Client: The target is a DSBA-like thioredoxin domain-containing protein from Streptomyces.

Target sequence: MFAEFAVISLARPRPFREPECMPSGMGWRRWVRQALPRRTARTCCWYHGGDWHAVSAMALDVLNRAWAQGIAAEDMEEFAVAHAAAAGADRWQSEALATLFSVSDAIQPASESGYVNGQHRSQAMLEAGVRRTVVLWIVPAT

Starting minibinder: MKEKILEAAEKYSNLSAKEFHEKVKQFLKENGFEVNYEQPPVDDDEGIDFSFLVRDKNGAAYVPVAKDKKGEVSVTLHYAQ

A model of the two together, with the target as the first chain:
């Protein structure tokens, strides 16, 4: 199920695709970034290419609306894309939002210390000082 | 059940963020929830927040808990669709 999560509480990301702009995960600097937020897009990679604060705000609104309407997890990506379109989101924002609600691509933390998926987006959000995001928790079997 | 969780959270809300979180977690375990995942407590300029993914006889549920800077506690119980 999709749930709201404090970005600072995510495991330290270990991004591997963007070594020059993400050379290592955010450690103690994550707390500094939440005090001094950044919203400026950069040109170094896709993960820095837009405003993660705007994407996070839309993601939380999508999550609340989806709960109110009973949207199934497999329909969340399409629901999120429709919300972004109605909100006038730019292309990058719409793409970023869609990845957060894709069952295959969502930020998916592991139970203790790592990620199933989403390390690069988590890194970008930490660097921007984003406080809250959406994660996918896999529902355990009974 | 949401109302019972809220009452428990209000009772524990004046403890430290760590103790508040642990007391609510224990309350959930004592009331038929298995705790599968958690967001550990965050205590910052917006207040205290933490959350749990739990399972009971009704299925999986998301339980966000917060206390704002005015001391107002909120709890929600969201069952998976």
């Amino acid at each position: 199920m999709f749930a709201e999560f404090a970005v600072i509480s995510l495991a330290r990301p270990r991004p591997f695709r963007e070594p020059e702009c993400m050379p290592s995960g955010m450690g103690w600097r994550r707390w500094v970034r939440q005090a001094l937020p950044r919203r400026t897009a950069r040109t170094c990679c896709w993960y820095h290419g837009g405003d993660w604060h705007a994407v996070s705000a839309m993601a939380l609104d999508v999550l609340n609306r989806a709960w109110a309407q009973g949207i199934a997890a497999e329909d969340m990506e399409e629901f999120a894309v429709a919300h972004a379109a109605a909100a006038g989101a730019d292309r990058w924002q719409s793409e970023a939002l869609a990845t957060l609600f894709s069952v295959s691509d969502a930020i998916q933390p592991a139970s203790e210390s790592g990620y199933v998926n989403g390390q690069h987006r988590s890194q970008a959000m930490l660097e921007a000082g984003v406080r809250r995001t959406v994660v996918l928790w896999i529902v355990p079997a009974t | 059940m949401k109302e019972k969780i809220l009452e428990a959270a209000e009772k524990y809300s004046n403890l430290s963020a760590k103790e508040f979180h642990e007391k609510v977690k224990q309350f959930l375990k004592e009331n038929g929830f298995e705790v599968n995942y958690e967001q550990p407590p965050v205590d910052d300029d917006e207040g205290i927040d933490f959350s749990f993914l739990v399972r009971d006889k009704n299925g999986a549920a998301y339980v966000p808990v917060a206390k704002d800077k005015k001391g107002e506690v909120s709890v929600t119980l969201h069952y998976a669709q």

Consultant: All structures and binding effects here are model predictions, so experiments might show something different.

Client: Suppose I say that L53Y in the binder would impair recognition of the target. True?

Consultant: True, predicted recognition is severely impaired. L53, on the binder's second strand, rests against the target's M1 and W137. With tyrosine there is no reliable bound pose, perhaps because the larger ring does not fit.

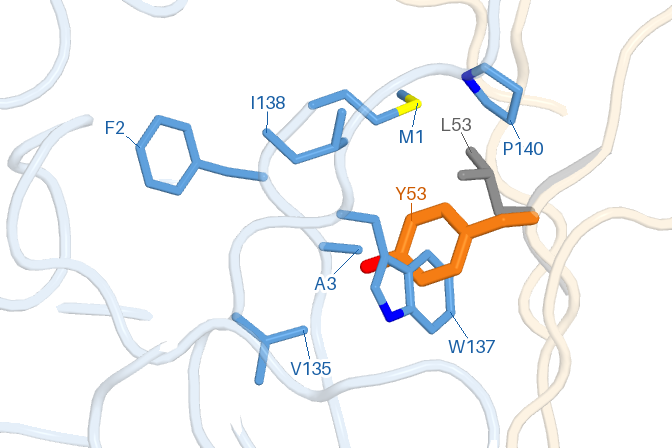
L53Y laid onto the earlier design's pose, with the old side chain gray, the new one orange and target residues, including M1 and W137, blue. The close-ups each come from a single predicted structure, whose polar contacts are dashed; some don't hold up in repeat predictions, and the text doesn't count them.

Client: Could Q39L/P40T weaken the interaction?

Consultant: Yes, it is predicted to weaken it greatly. Q39, on the first strand, lies against target F5 and A6 and hydrogen-bonds to R132 and the A6 backbone, while the binder's loop residue P40 touches target S9. The mutant has no dependable placement. Leucine cannot make those hydrogen bonds, though losing the rigid proline may also matter.

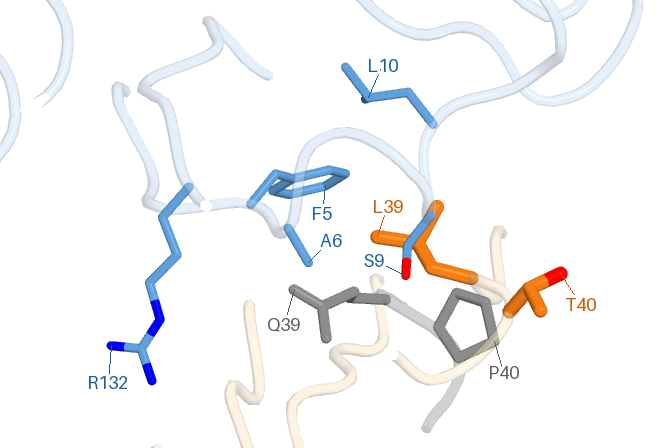
Q39L/P40T beside target F5, A6, S9 and R132.

Client: Evaluate the effect of N36T/L53Q on affinity.

Consultant: Predicted affinity drops sharply. The binder's first-strand N36 normally meets target P140, and L53 meets target M1 and W137, but this mutant cannot be placed with confidence. A polar glutamine plausibly suits that greasy patch poorly, although the swaps are not separated.

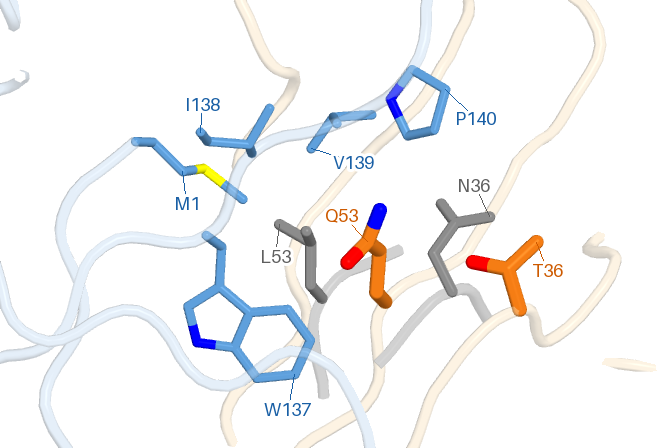
N36T/L53Q with target M1, W137 and P140.

Client: Y37M/R55K would impair recognition. True?

Consultant: True, modelled recognition is impaired, and the pose becomes uncertain. Y37, on the first strand, contacts target S111 and W137. R55, on the second, touches target T142 and hydrogen-bonds to the P140 backbone. Losing either the aromatic ring or arginine's reach could be responsible.

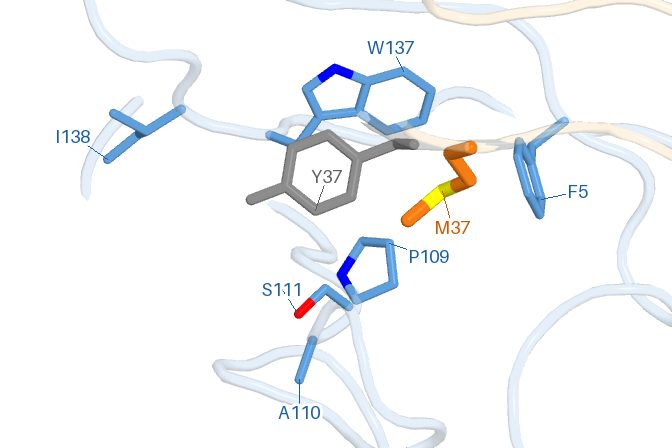
Y37M near target S111, W137 and I138.

Client: Could H78Y weaken the interaction?

Consultant: Yes, a large loss is expected. H78, on the fourth strand, sits against target W67, and tyrosine yields no convincing pose. The site may prefer the smaller ring.

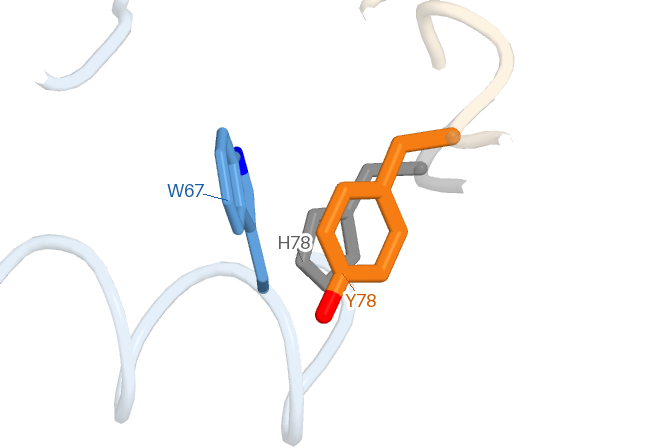
H78Y next to target W67.

Client: How does D49N/P64R affect affinity?

Consultant: Predicted affinity increases, making this the best design so far. On the third strand, P64 has no steady target contact, whereas R64 forms a salt bridge with target E4, despite lying near the target's positive R132. On the second strand, D49N trades a salt bridge to R132 for glancing contact, and the binder's V42 now meets target I8. The new charge pair is a plausible cause, but this mutant alone cannot establish that.

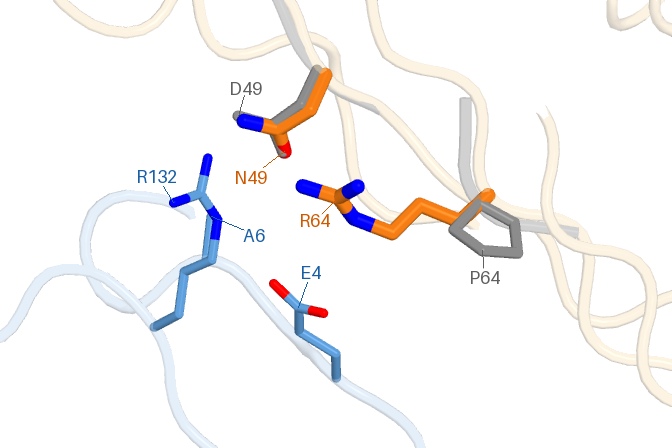
D49N/P64R with target E4, A6 and R132.

Client: Adding N36L to that design would impair recognition. True?

Consultant: Not true; recognition is predicted to improve, so L36 is kept alongside N49 and R64. Like asparagine, leucine rests on target P140, but its nonpolar side chain probably matches the proline ring better. The binder's Y37 also gains a hydrogen bond to the target's I138 backbone, while binder A80 loses touch with target M1.

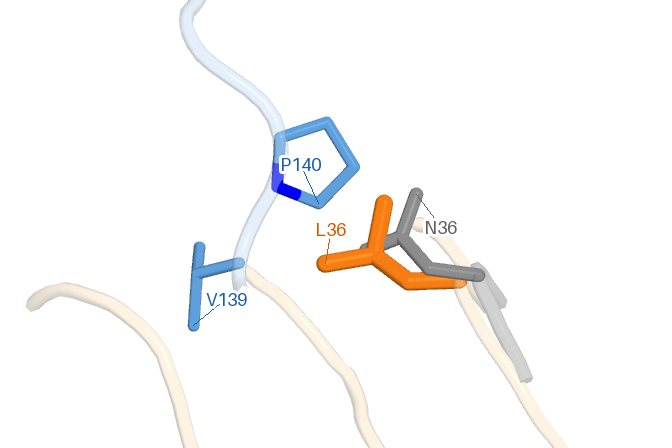
N36L beside target V139 and P140.

Client: Could N49D/S51A weaken the interaction?

Consultant: Yes, the predicted interaction is weaker. D49 regains its salt bridge with target R132, and binder A80 returns to target M1. On the second strand, S51 grazes target E4 and W137, while alanine grazes only W137. These contacts do not readily explain the loss.

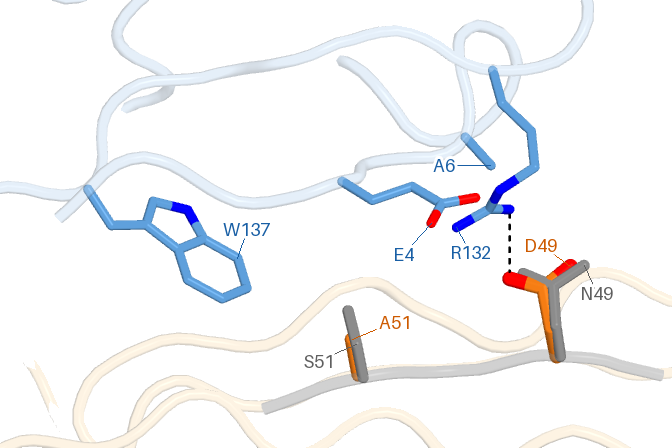
N49D/S51A with target E4, A6, R132 and W137.

Client: Evaluate the effect of D44E/L53M on affinity.

Consultant: Computed affinity falls steeply. The salt bridge from binder loop position 44 moves from target R131 to R132, and M53 adds target A3 to M1 and W137. The binder's first strand also changes partners: L36 leaves target P140 for W137, and Y37 loses its hydrogen bond to target I138. Either longer side chain might be nudging the binder out of place.

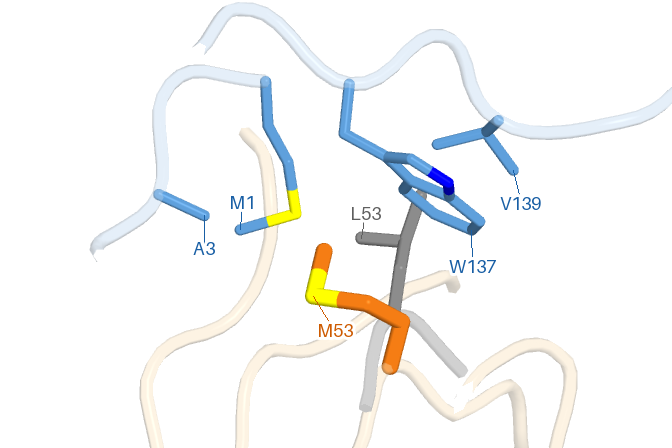
L53M among target M1, A3, W137 and V139.

Client: L53S would impair recognition. True?

Consultant: True, and the predicted damage is large. Serine keeps contact with target W137 but loses M1, and binder L36 slips from target P140 to V139. Since tyrosine also fares badly, position 53 seems to need leucine's shape as well as its nonpolar character.

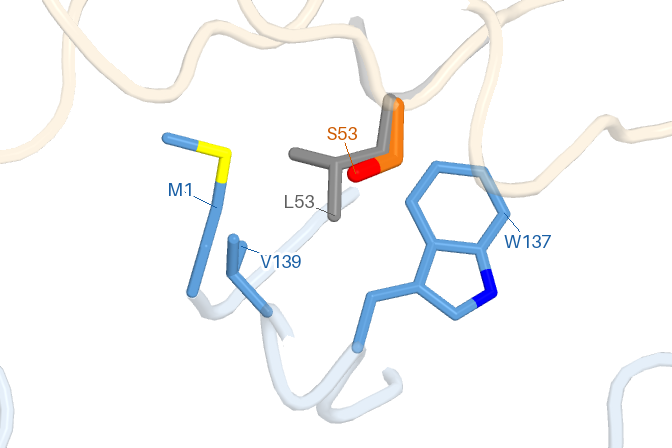
L53S with target M1, W137 and V139.

Client: Could N49D alone weaken the interaction?

Consultant: Unlikely; it is expected to stay similar, and N49 is retained. Asparagine skims target A6, and aspartate here only skims A6 and R132. This suggests that P64R drives the gain from D49N/P64R, and that the loss from N49D/S51A involves S51A, alone or in combination.

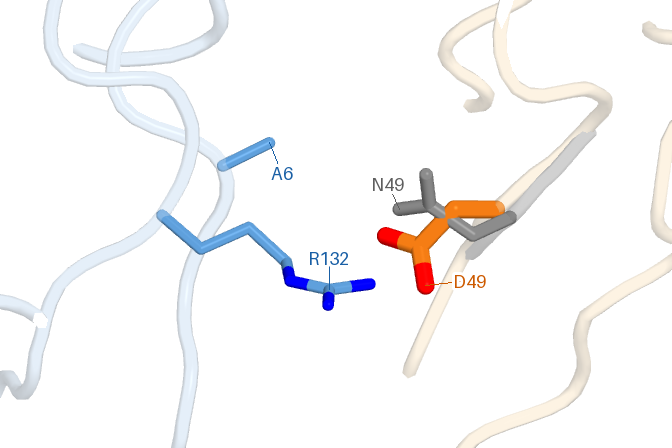
N49D near target A6 and R132.

Client: What does E38D/V42E do to affinity?

Consultant: Predicted affinity decreases greatly, with no trustworthy pose. The binder's first-strand E38 only brushes target F5 and W137, while V42, in the loop, leans on target I8. Putting a charge against isoleucine is probably costly, though E38D may contribute.

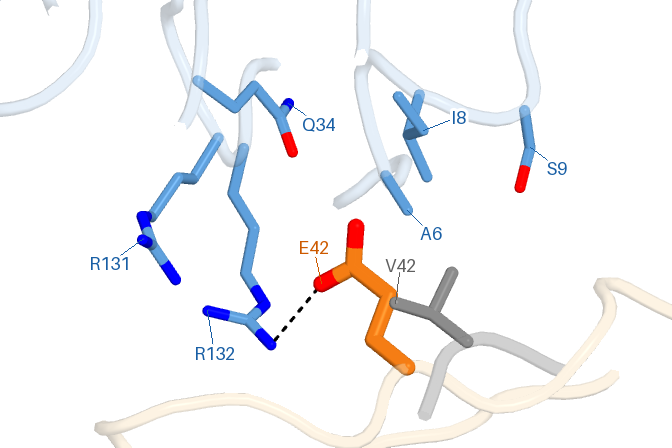
V42E near target I8, S9, R131 and R132.

Client: D45A/F52P would impair recognition. True?

Consultant: True, modelled recognition suffers badly, and no clear pose emerges. Alanine cannot keep the salt bridge from the binder's loop residue D45 to target R131. F52 hardly contacts target W137, but it lies in the second strand, where proline removes a backbone hydrogen-bond donor and could distort the sheet. Either swap might account for the result.

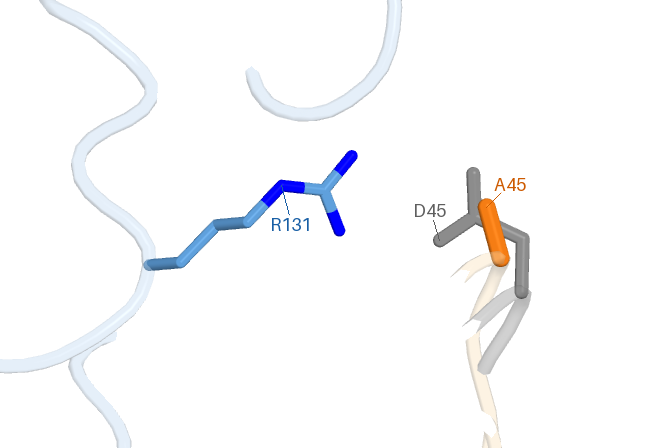
D45A beside target R131.

Client: Could D44N/N49D weaken the interaction?

Consultant: Unlikely; predicted binding stays about level, and the best design so far is unchanged. Position 44 gives up its salt bridge to target R131, D49 forms one with target R132, and binder R64 loses its bridge to target E4. These changes may offset each other, or the individual bridges may be dispensable in this setting.

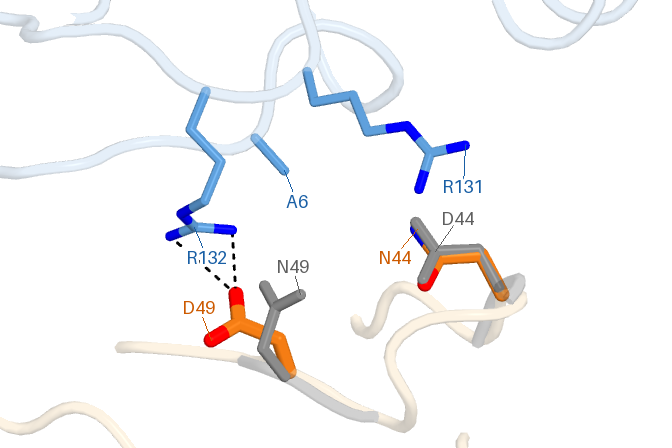
D44N/N49D with target A6, R131 and R132.

Client: Evaluate the effect of Y37N/H78Y on affinity.

Consultant: Computed affinity is far lower. N37 still touches target W137 but loses S111 and the hydrogen bond to I138. Y78 contacts target M1 and W67, just as histidine does in the best design so far. H78Y is a suspect because it does so poorly alone, although its contacts do not show why.

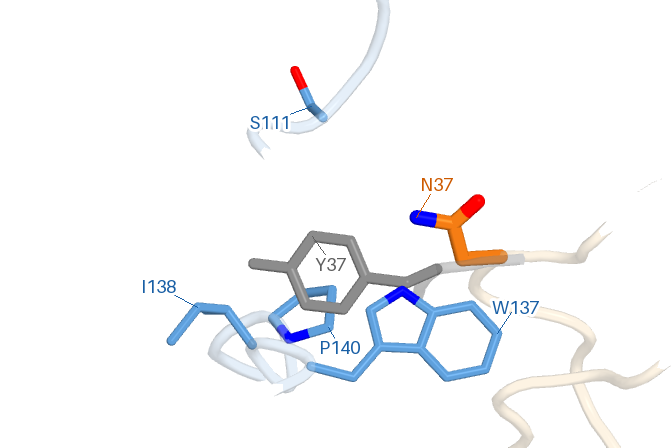
Y37N near target S111, W137 and I138.

Client: Y62M would impair recognition. True?

Consultant: True, recognition is predicted to decline. From the third strand, Y62 spans target M1, A3, W67 and W137 and hydrogen-bonds to the E4 backbone. Methionine keeps only M1 and A3. Tyrosine's broad ring and hydroxyl seem suited to a site that pairs tryptophans with an accessible backbone.

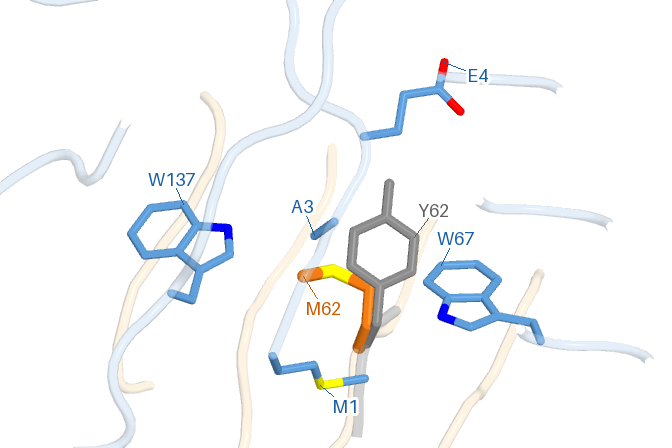
Y62M among target M1, A3, E4, W67 and W137.

Client: Could Y37G/S51A weaken the interaction?

Consultant: Unlikely; it is predicted to strengthen it, and both swaps join the best design so far. Glycine gives up tyrosine's contacts with target S111 and I138, and both new residues merely graze target W137. Elsewhere, binder L53, Y62 and T76 gain contact with target V139, E4 and W67, respectively. Less bulk may let the sheet settle more snugly. Neither swap is isolated, and S51A also appears in a poorer mutant, so context may matter.

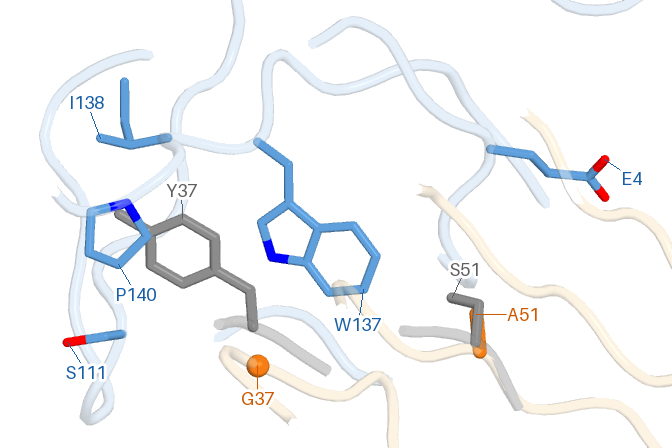
Y37G/S51A with target E4, S111, W137 and I138.

Client: How does A60W affect affinity?

Consultant: Predicted affinity decreases. Tryptophan touches target V139, as the third-strand alanine does, but binder L36 loses contact with target P140 and binder R55 loses its hydrogen bond to that residue's backbone. The bulky ring may push this end of the target away.

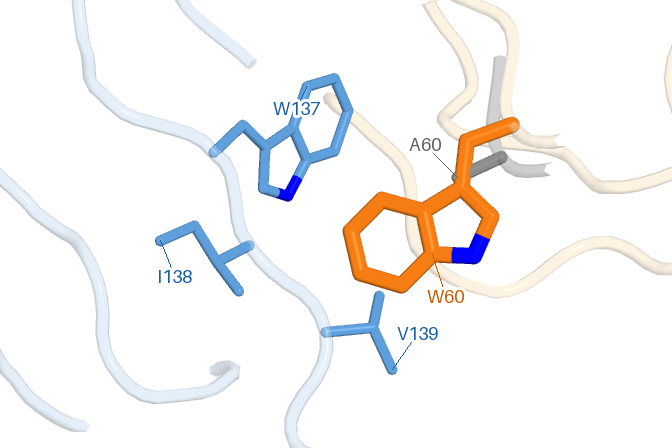
A60W beside target W137, I138 and V139.

Client: Which design is best overall?

Consultant: The one carrying N36L/Y37G/D49N/S51A/P64R, which is predicted to bind far better than the start and has a confidently modelled interface.

Its sequence: MKEKILEAAEKYSNLSAKEFHEKVKQFLKENGFEVLGEQPPVDDDEGINFAFLVRDKNGAAYVRVAKDKKGEVSVTLHYAQ

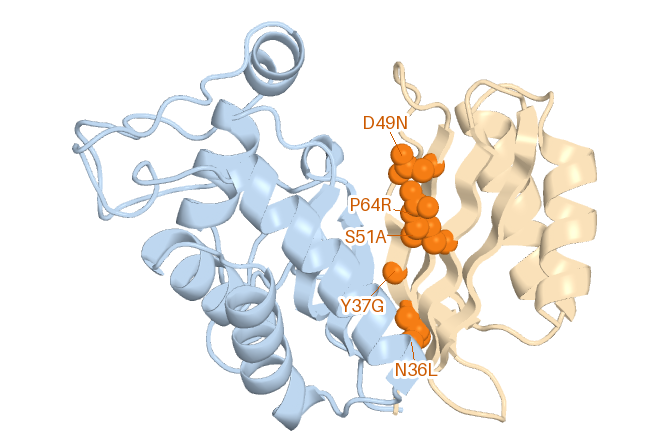
The whole final complex, with the target pale blue, the binder pale orange and side chains that differ from the start as orange spheres.

Client: What does this target want from a binder?

Consultant: The predictions favor a closely fitted sheet over the target's M1, W67 and W137, with leucine at binder position 53, tyrosine at 62 and histidine at 78. Near target V139 and P140, they favor a nonpolar L36 and a small A60, with R55 hydrogen-bonding to the target backbone. Small residues at 37 and 51 do well as a pair.

Around that core, they favor R64 facing target E4. The best design also keeps Q39 bonded to the target's A6 backbone, P40 and V42 against target S9 and I8, and acidic D44 and D45 beside target R131, though these positions are only changed in pairs. Position 49 accepts asparagine or aspartate.

The predictions argue against a larger or polar residue at 53, tyrosine at 78, tryptophan at 60 and losing the ring at 62. More tentatively, they discourage a negative charge at 42 and proline within the second strand.